User: A phenylalanine near the end of the chain marks this site on an Activator of Hsp90 ATPase homolog 1-like protein from Reichenbachiella. What does an 83-residue minibinder need there?

Target: MNTRPFAAEKISQTASFIIDENITLVFPLFDAFEERKWEPSWNPKLIYPETEVIEVGTTFSIDGDNKEPSCLWRVIQFDPASYFIQYFVSTRHRDWTISVKCESEAENTQTKVSVTYTFIGLTPEGNELNRTHINQMYQQDLQDWKQAIDNYLFAS

Starting binder: PGPKWWYYETPAGREKYRQEQIEKAQELLRKLARKLRQLEAELEELLDNGASPEEIEEVEKEYKRFSRRFEEVEERLAKLKAQ

Folding the sequences together gives this model.
Amino acid sequence: MNTRPFAAEKISQTASFIIDENITLVFPLFDAFEERKWEPSWNPKLIYPETEVIEVGTTFSIDGDNKEPSCLWRVIQFDPASYFIQYFVSTRHRDWTISVKCESEAENTQTKVSVTYTFIGLTPEGNELNRTHINQMYQQDLQDWKQAIDNYLFAS
Amino acid sequence: PGPKWWYYETPAGREKYRQEQIEKAQELLRKLARKLRQLEAELEELLDNGASPEEIEEVEKEYKRFSRRFEEVEERLAKLKAQ
Repeated sequence: MNTRPFAAEKISQTASFIIDENITLVFPLFDAFEERKWEPSWNPKLIYPETEVIEVGTTFSIDGDNKEPSCLWRVIQFDPASYFIQYFVSTRHRDWTISVKCESEAENTQTKVSVTYTFIGLTPEGNELNRTHINQMYQQDLQDWKQAIDNYLFAS
Repeated sequence: PGPKWWYYETPAGREKYRQEQIEKAQELLRKLARKLRQLEAELEELLDNGASPEEIEEVEKEYKRFSRRFEEVEERLAKLKAQ
């Protein structure tokens, strides 16, 4: 019986992986415009500022599907000195943040990348989408991200 | 950075994504195999030229790193094919 008031659900998950490269070469790959280099289906459409620059407030859109046809993305934290970037995304049914933190390892020869998605449902459908998508996305602990980045870096 | 949600929603989408991941893993294995052959040739040249133990050790460390990476990608490819 769905007579209860709506209750937003918050869920989060983190996965980490190692890239065999110096952190100064790896962290920039999590710039939304640089992501095109290793994820060819990624097609950010810049809204603000006038050029493809990452700063707090940088705003772009991503084409979606019939359920979520367009997503507005905004950089809400950017600290390159600590190798951290966070995006906020909002749709009709849900919000989420993506946090990427890089740490140098193995005497600056490797980079540990940690990626956290945190979802908040805005509707009952959003709660359900979040539960399904976070499980599917983290099924491989983001090894699909690692593979795509490795392929790009090795070709360069 | 975000995955393509629509691949996760249907069996056809999941299969297409799986096949794309297999192709990328195979490509990476070819690149890694080429790199390992290059390092083997470099090591042979260093040995032939009487290079110092330190020079030899550096190439061997790099070979071990790429060998480990090759094994990781082989393991991932096997997992993808078994799905």

Advisor: Every structure and effect here is computed from a prediction of the interface, not measured. Mutations are in the binder, and the residues they touch are the target's. Each variant is compared with the working design, the best so far.

User: Lys4 grazes Glu39 and Ser41; Leu80 grazes Gln140. Is binding diminished with lysine 4 to arginine and leucine 80 to proline?

Advisor: Yes, predicted binding is greatly diminished. Arg4 gains a salt bridge to Glu39 and a hydrogen bond to Ser41, but proline may disrupt the binder's third helix.

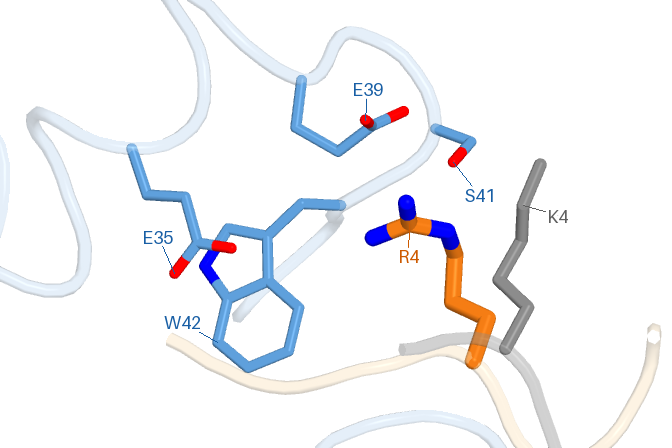
Lysine 4 to arginine near Glu39 and Ser41, with the old side chain gray, the new orange and target residues blue. These views use one predicted model apiece and draw its polar contacts as dashes; the text follows the consensus of the predictions, so the two can differ.

User: Tyr8 rests against Gln136 and Met137; Arg76 hydrogen-bonds to Gln140 and Gln147 and touches Gln143. Would tyrosine 8 to alanine with arginine 76 to valine be a gain or a loss?

Advisor: A large predicted loss. Both replacements only brush the target, probably lacking the reach.

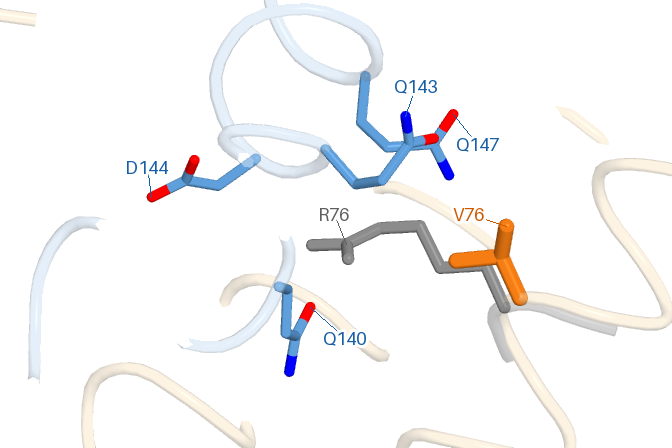
Arginine 76 to valine near target Gln140, Gln143 and Gln147.

User: Leu28 lies against Asp150 and Asn151, and Arg76 among those glutamines. Does leucine 28 to asparagine with arginine 76 to threonine make a stronger binder?

Advisor: No, it is predicted to be weaker. Asn28 keeps only Asn151, and Thr76 hardly reaches Gln147. Either loss could matter.

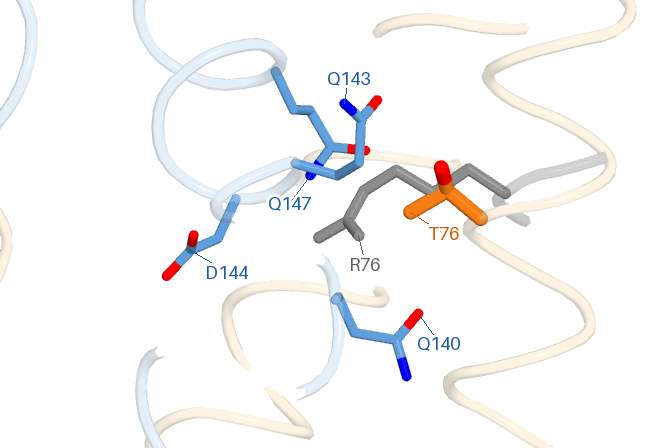
Arginine 76 to threonine near target Gln140 and Gln147.

User: Trp5 nestles against Trp96, Phe119, His133 and Met137; Lys31 contacts Asn151 and Phe154. Evaluate tryptophan 5 to lysine with lysine 31 to tyrosine.

Advisor: Predicted affinity decreases. Lys5 pairs with Glu68 but approaches positive Arg94, probably a poor exchange for aromatic packing. Tyr31, against Phe154 and Ala155, lacks the hydrogen bond to Asn151 and may contribute.

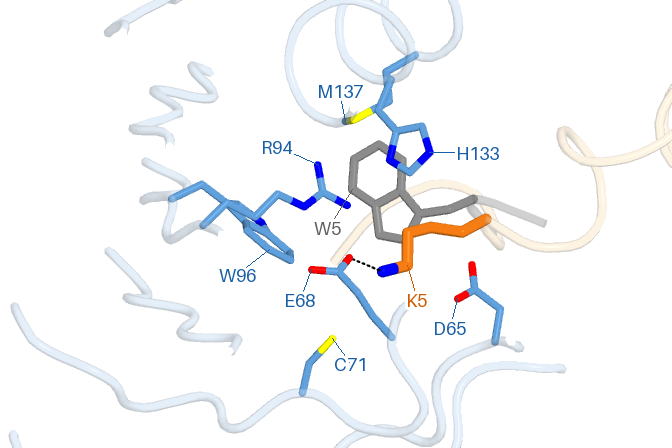
Tryptophan 5 to lysine near target Glu68, Arg94 and Trp96.

User: Pro3 touches Met137. Is binding diminished in the proline 3 to alanine variant?

Advisor: No, it is essentially undiminished in the prediction. Ala3 settles against Glu39 and Trp42, perhaps compensating. The working design keeps proline.

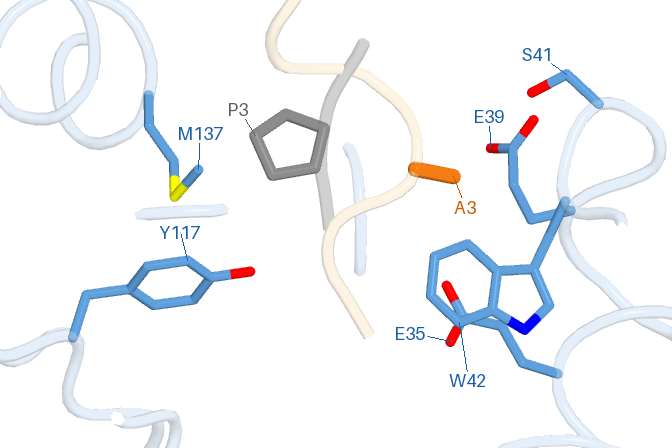
Proline 3 to alanine near target Glu39, Trp42 and Met137.

User: Ala25 skims Gln147; Arg69 pairs with Asp150 beside positive Lys146. Would alanine 25 to leucine with arginine 69 to alanine be a gain or a loss?

Advisor: A large computed loss. Leu25 meets Gln147, but the missing salt bridge may outweigh that. Binder Gln21 and Lys24 also lose backbone hydrogen bonds.

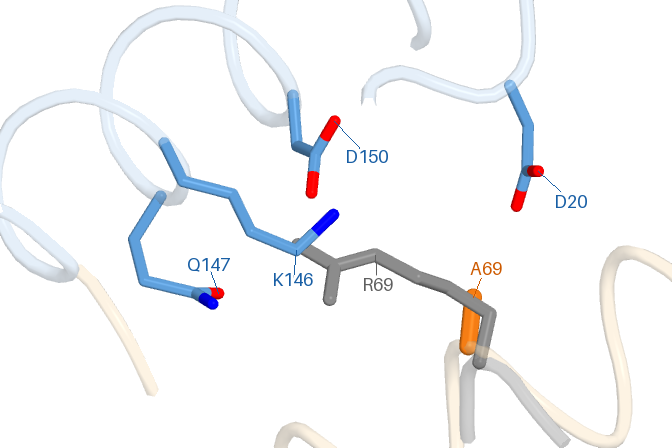
Arginine 69 to alanine near target Lys146 and Asp150.

User: Glu72 scarcely meets Lys146. Is the glutamate 72 to glycine variant a stronger binder?

Advisor: No, it is predicted to bind about as well and is not kept. Gly72 has no lasting contact, and gains and losses elsewhere may cancel.

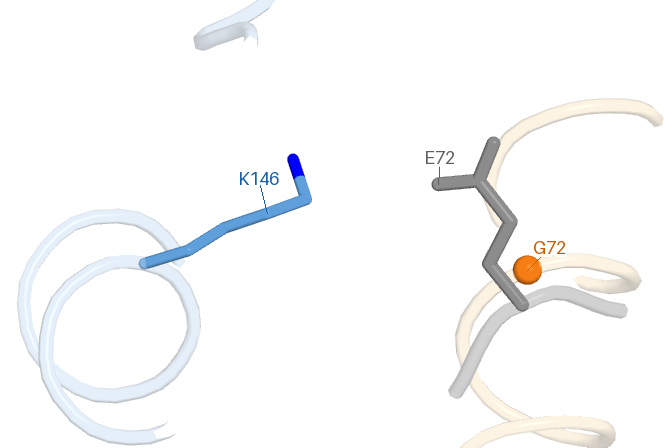
Glutamate 72 to glycine near target Lys146.

User: Arg14 brushes Gln136; Tyr17 hydrogen-bonds to Asp144. Evaluate arginine 14 to glutamine with tyrosine 17 to alanine.

Advisor: No discernible effect on predicted affinity. Gln14 lies against Gln136, possibly offsetting the lost Asp144 contact. Neither mutation is kept.

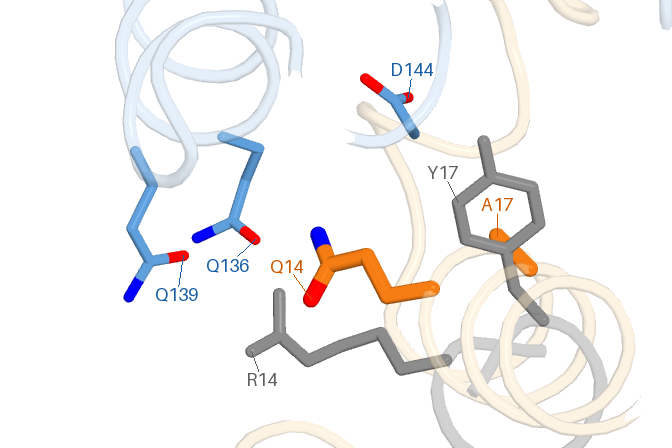
Arginine 14 to glutamine and tyrosine 17 to alanine near target Gln136 and Asp144.

User: Arg76 bonds to Gln140 and Gln147. Is binding diminished by arginine 76 to glutamate alone?

Advisor: Yes, sharply in the prediction. Glu76 only skims those glutamines. It is shorter, and nearby target Asp144 may repel it.

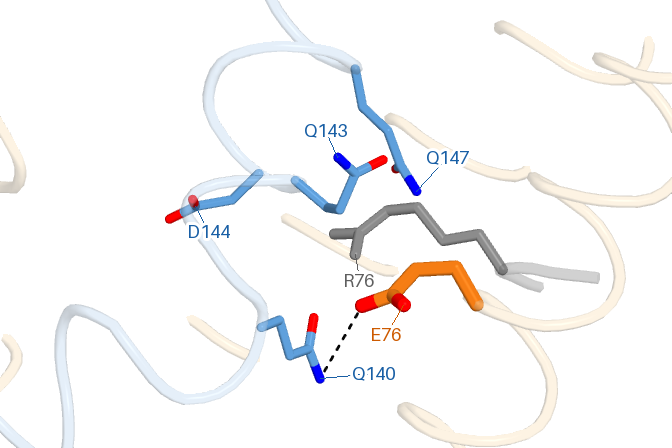
Arginine 76 to glutamate near target Gln140, Asp144 and Gln147.

User: Among the same glutamines, would arginine 76 to tyrosine be a gain or a loss?

Advisor: A predicted gain, and Tyr76 joins the working design. It gives up arginine's hydrogen bonds but spreads across Gln140, Gln143, Asp144 and Gln147. This polar helix face apparently rewards broad packing, which a flat ring supplies.

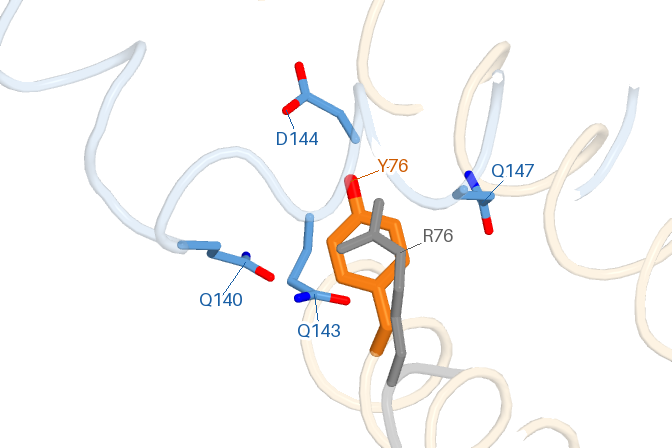
Arginine 76 to tyrosine near target Gln140, Gln143, Asp144 and Gln147.

User: Glu27 and Glu72 lightly touch Asn151 and Lys146, respectively. Does glutamate 27 to isoleucine with glutamate 72 to phenylalanine make a stronger binder?

Advisor: No, it is predicted to be far weaker. The binder cannot be placed reliably, so contacts offer no explanation.

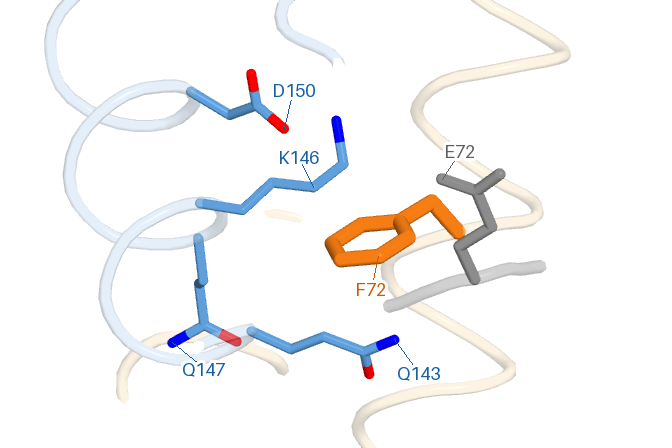
Glutamate 72 to phenylalanine near target Lys146 and Asp150.

User: Pro3 now rests on Trp145; Lys31 hydrogen-bonds to Asn151 and touches Phe154. Evaluate proline 3 to arginine with lysine 31 to tyrosine.

Advisor: Computed affinity decreases steeply. Arg3 finds Trp38 and Glu39, and Tyr31 bonds to Phe154's backbone. These may not repay losing Trp145 and Asn151, though neither mutation is isolated.

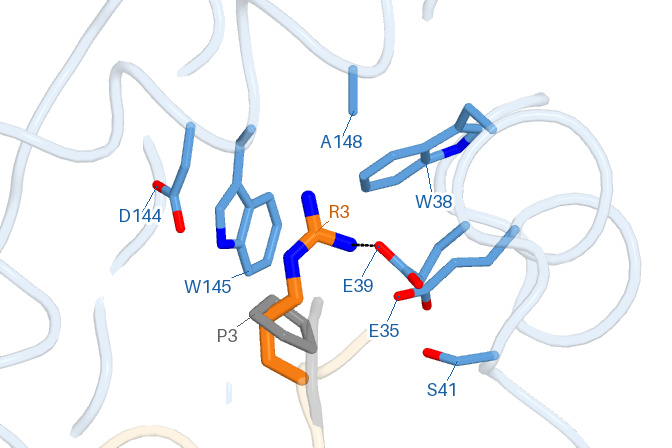
Proline 3 to arginine near target Trp38, Glu39 and Trp145.

User: Tyr8 now contacts His133, Gln136 and Met137 and hydrogen-bonds to Asp144; Ala25's backbone bonds to Gln147. Is binding diminished with tyrosine 8 to leucine and alanine 25 to valine?

Advisor: Yes, modelled binding is much diminished. Val25 leans on Gln147, while Leu8 retains only Met137, suggesting that tyrosine's ring and hydroxyl are missed.

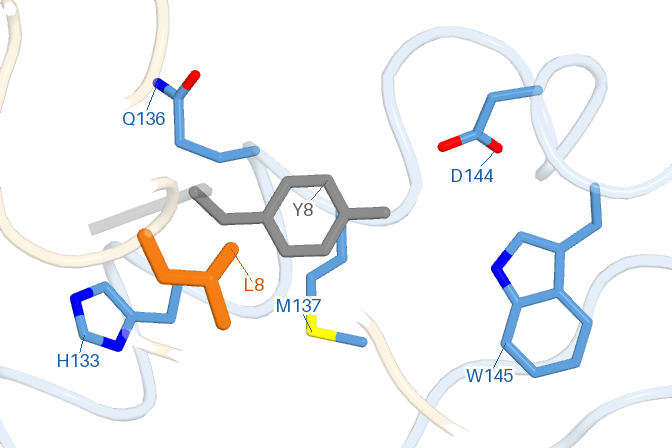
Tyrosine 8 to leucine near target His133, Met137 and Asp144.

User: Lys79 just reaches Gln140. Would lysine 79 to histidine be a gain or a loss?

Advisor: Neither, by prediction, so lysine stays. His79 hydrogen-bonds to Gln140, but that may merely replace bonds to water.

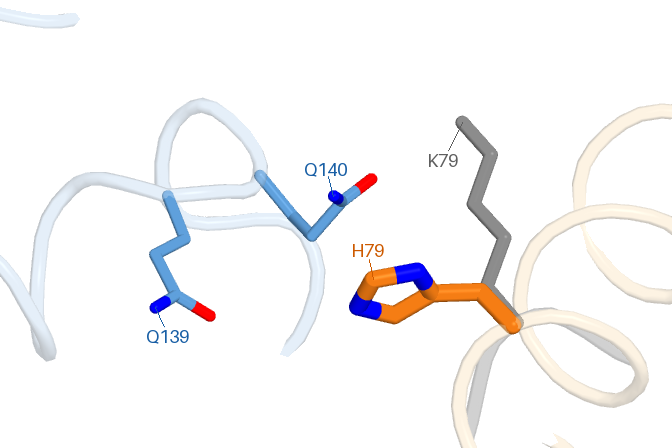
Lysine 79 to histidine near target Gln139 and Gln140.

User: Tyr8 links the Met137 patch to Asp144, and Phe66 meets Phe154. Does tyrosine 8 to lysine with phenylalanine 66 to serine make a stronger binder?

Advisor: No, weaker binding is expected. Lys8 forms a salt bridge with Asp144, while Ser66 loses touch. One charge pair seemingly cannot replace two packed rings.

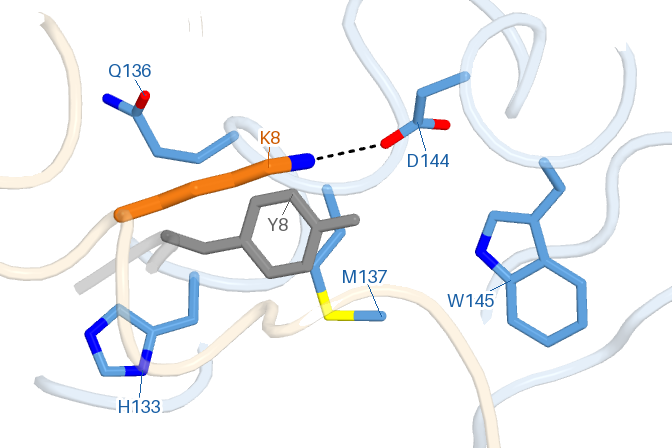
Tyrosine 8 to lysine near target Met137 and Asp144.

User: Tyr17 bonds to Asp144; Gln83 grazes Gln139 and Gln140. Evaluate tyrosine 17 to methionine with glutamine 83 to leucine.

Advisor: Predicted affinity decreases. Met17 loses Asp144, and Leu83 stays peripheral. The earlier variant tolerates losing Tyr17, so the cause may lie elsewhere, perhaps in lost backbone bonds from binder Gln21 and Ala25 to Gln147.

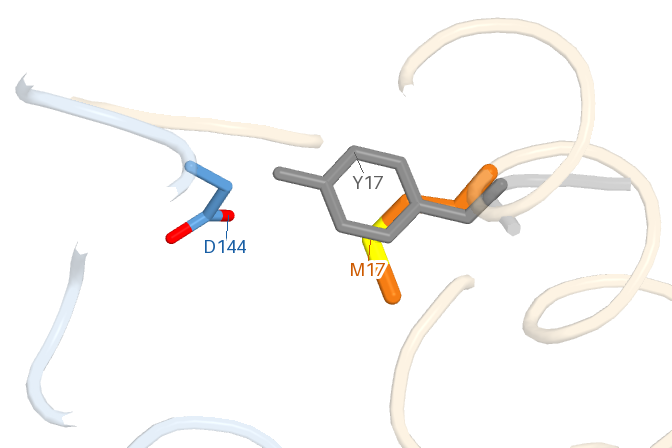
Tyrosine 17 to methionine near target Asp144.

User: Gln21 touches Asp144 and hydrogen-bonds to Gln147, which Lys24 also contacts. Is binding diminished with glutamine 21 to asparagine and lysine 24 to glutamate?

Advisor: No, predicted binding is enhanced, and both enter the working design. Asn21 keeps the backbone bond to Gln147; Glu24 lies against Gln147 and Ala148, its backbone bonding to Asn151. The helices may fit more closely, though neither mutation alone can be credited.

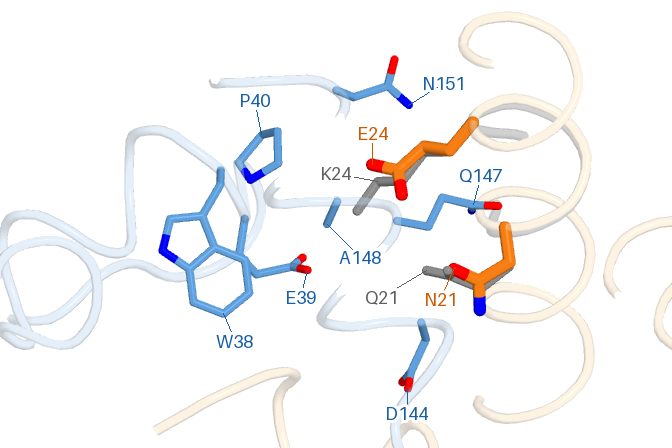
Glutamine 21 to asparagine and lysine 24 to glutamate near target Gln147, Ala148 and Asn151.

User: Val73 only brushes Gln147. Would valine 73 to alanine be a gain or a loss?

Advisor: A predicted loss. Ala73 has no stable contact, and the binder's N-terminal contacts shift. So little direct contact hardly explains this; valine may support the binder's fold.

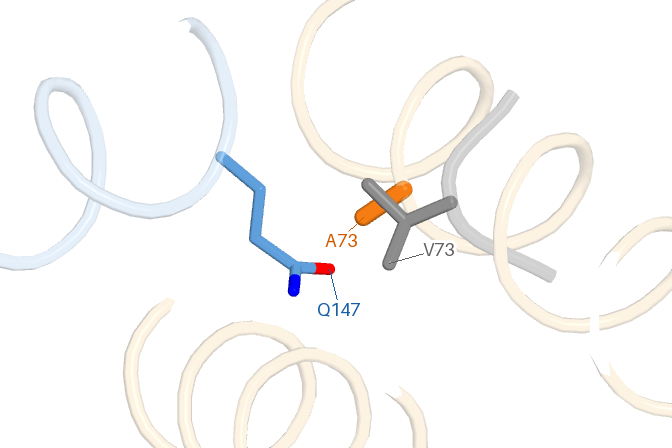
Valine 73 to alanine near target Gln147.

User: Which design is best overall?

Advisor: The one combining glutamine 21 to asparagine, lysine 24 to glutamate and arginine 76 to tyrosine. It is predicted to bind far better than the start, with a confidently modelled interface.

Final binder: PGPKWWYYETPAGREKYRQENIEEAQELLRKLARKLRQLEAELEELLDNGASPEEIEEVEKEYKRFSRRFEEVEEYLAKLKAQ

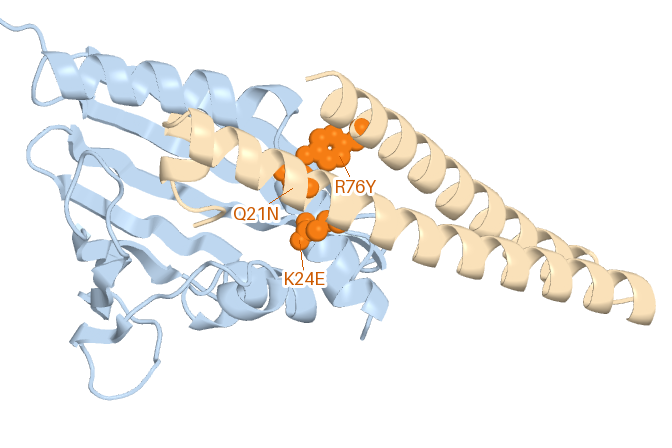
The final complex, with the target pale blue, the binder pale orange and changed side chains as orange spheres.

User: What does this target want from a binder?

Advisor: The predictions favor broad packing along the target helix bearing Gln147. The clearest evidence is at binder position 76, where tyrosine beats arginine and glutamate fares far worse. Binder Asn21 and Glu24 are favored as a pair, and valine over alanine at 73.

Paired mutations suggest, less certainly, keeping aromatic binder residues: Trp5 against Trp73 and Trp96, Tyr8 against Met137 and Asp144, and Phe66 against Phe154. They also support nonpolar Leu28 and hydrogen-bonding Lys31 beside Asn151, and positive Arg69 facing Asp150.

The predictions argue against short or acidic side chains at 76, trading packed rings for charges, and probably proline within a helix. A new salt bridge or hydrogen bond does not by itself ensure better predicted binding.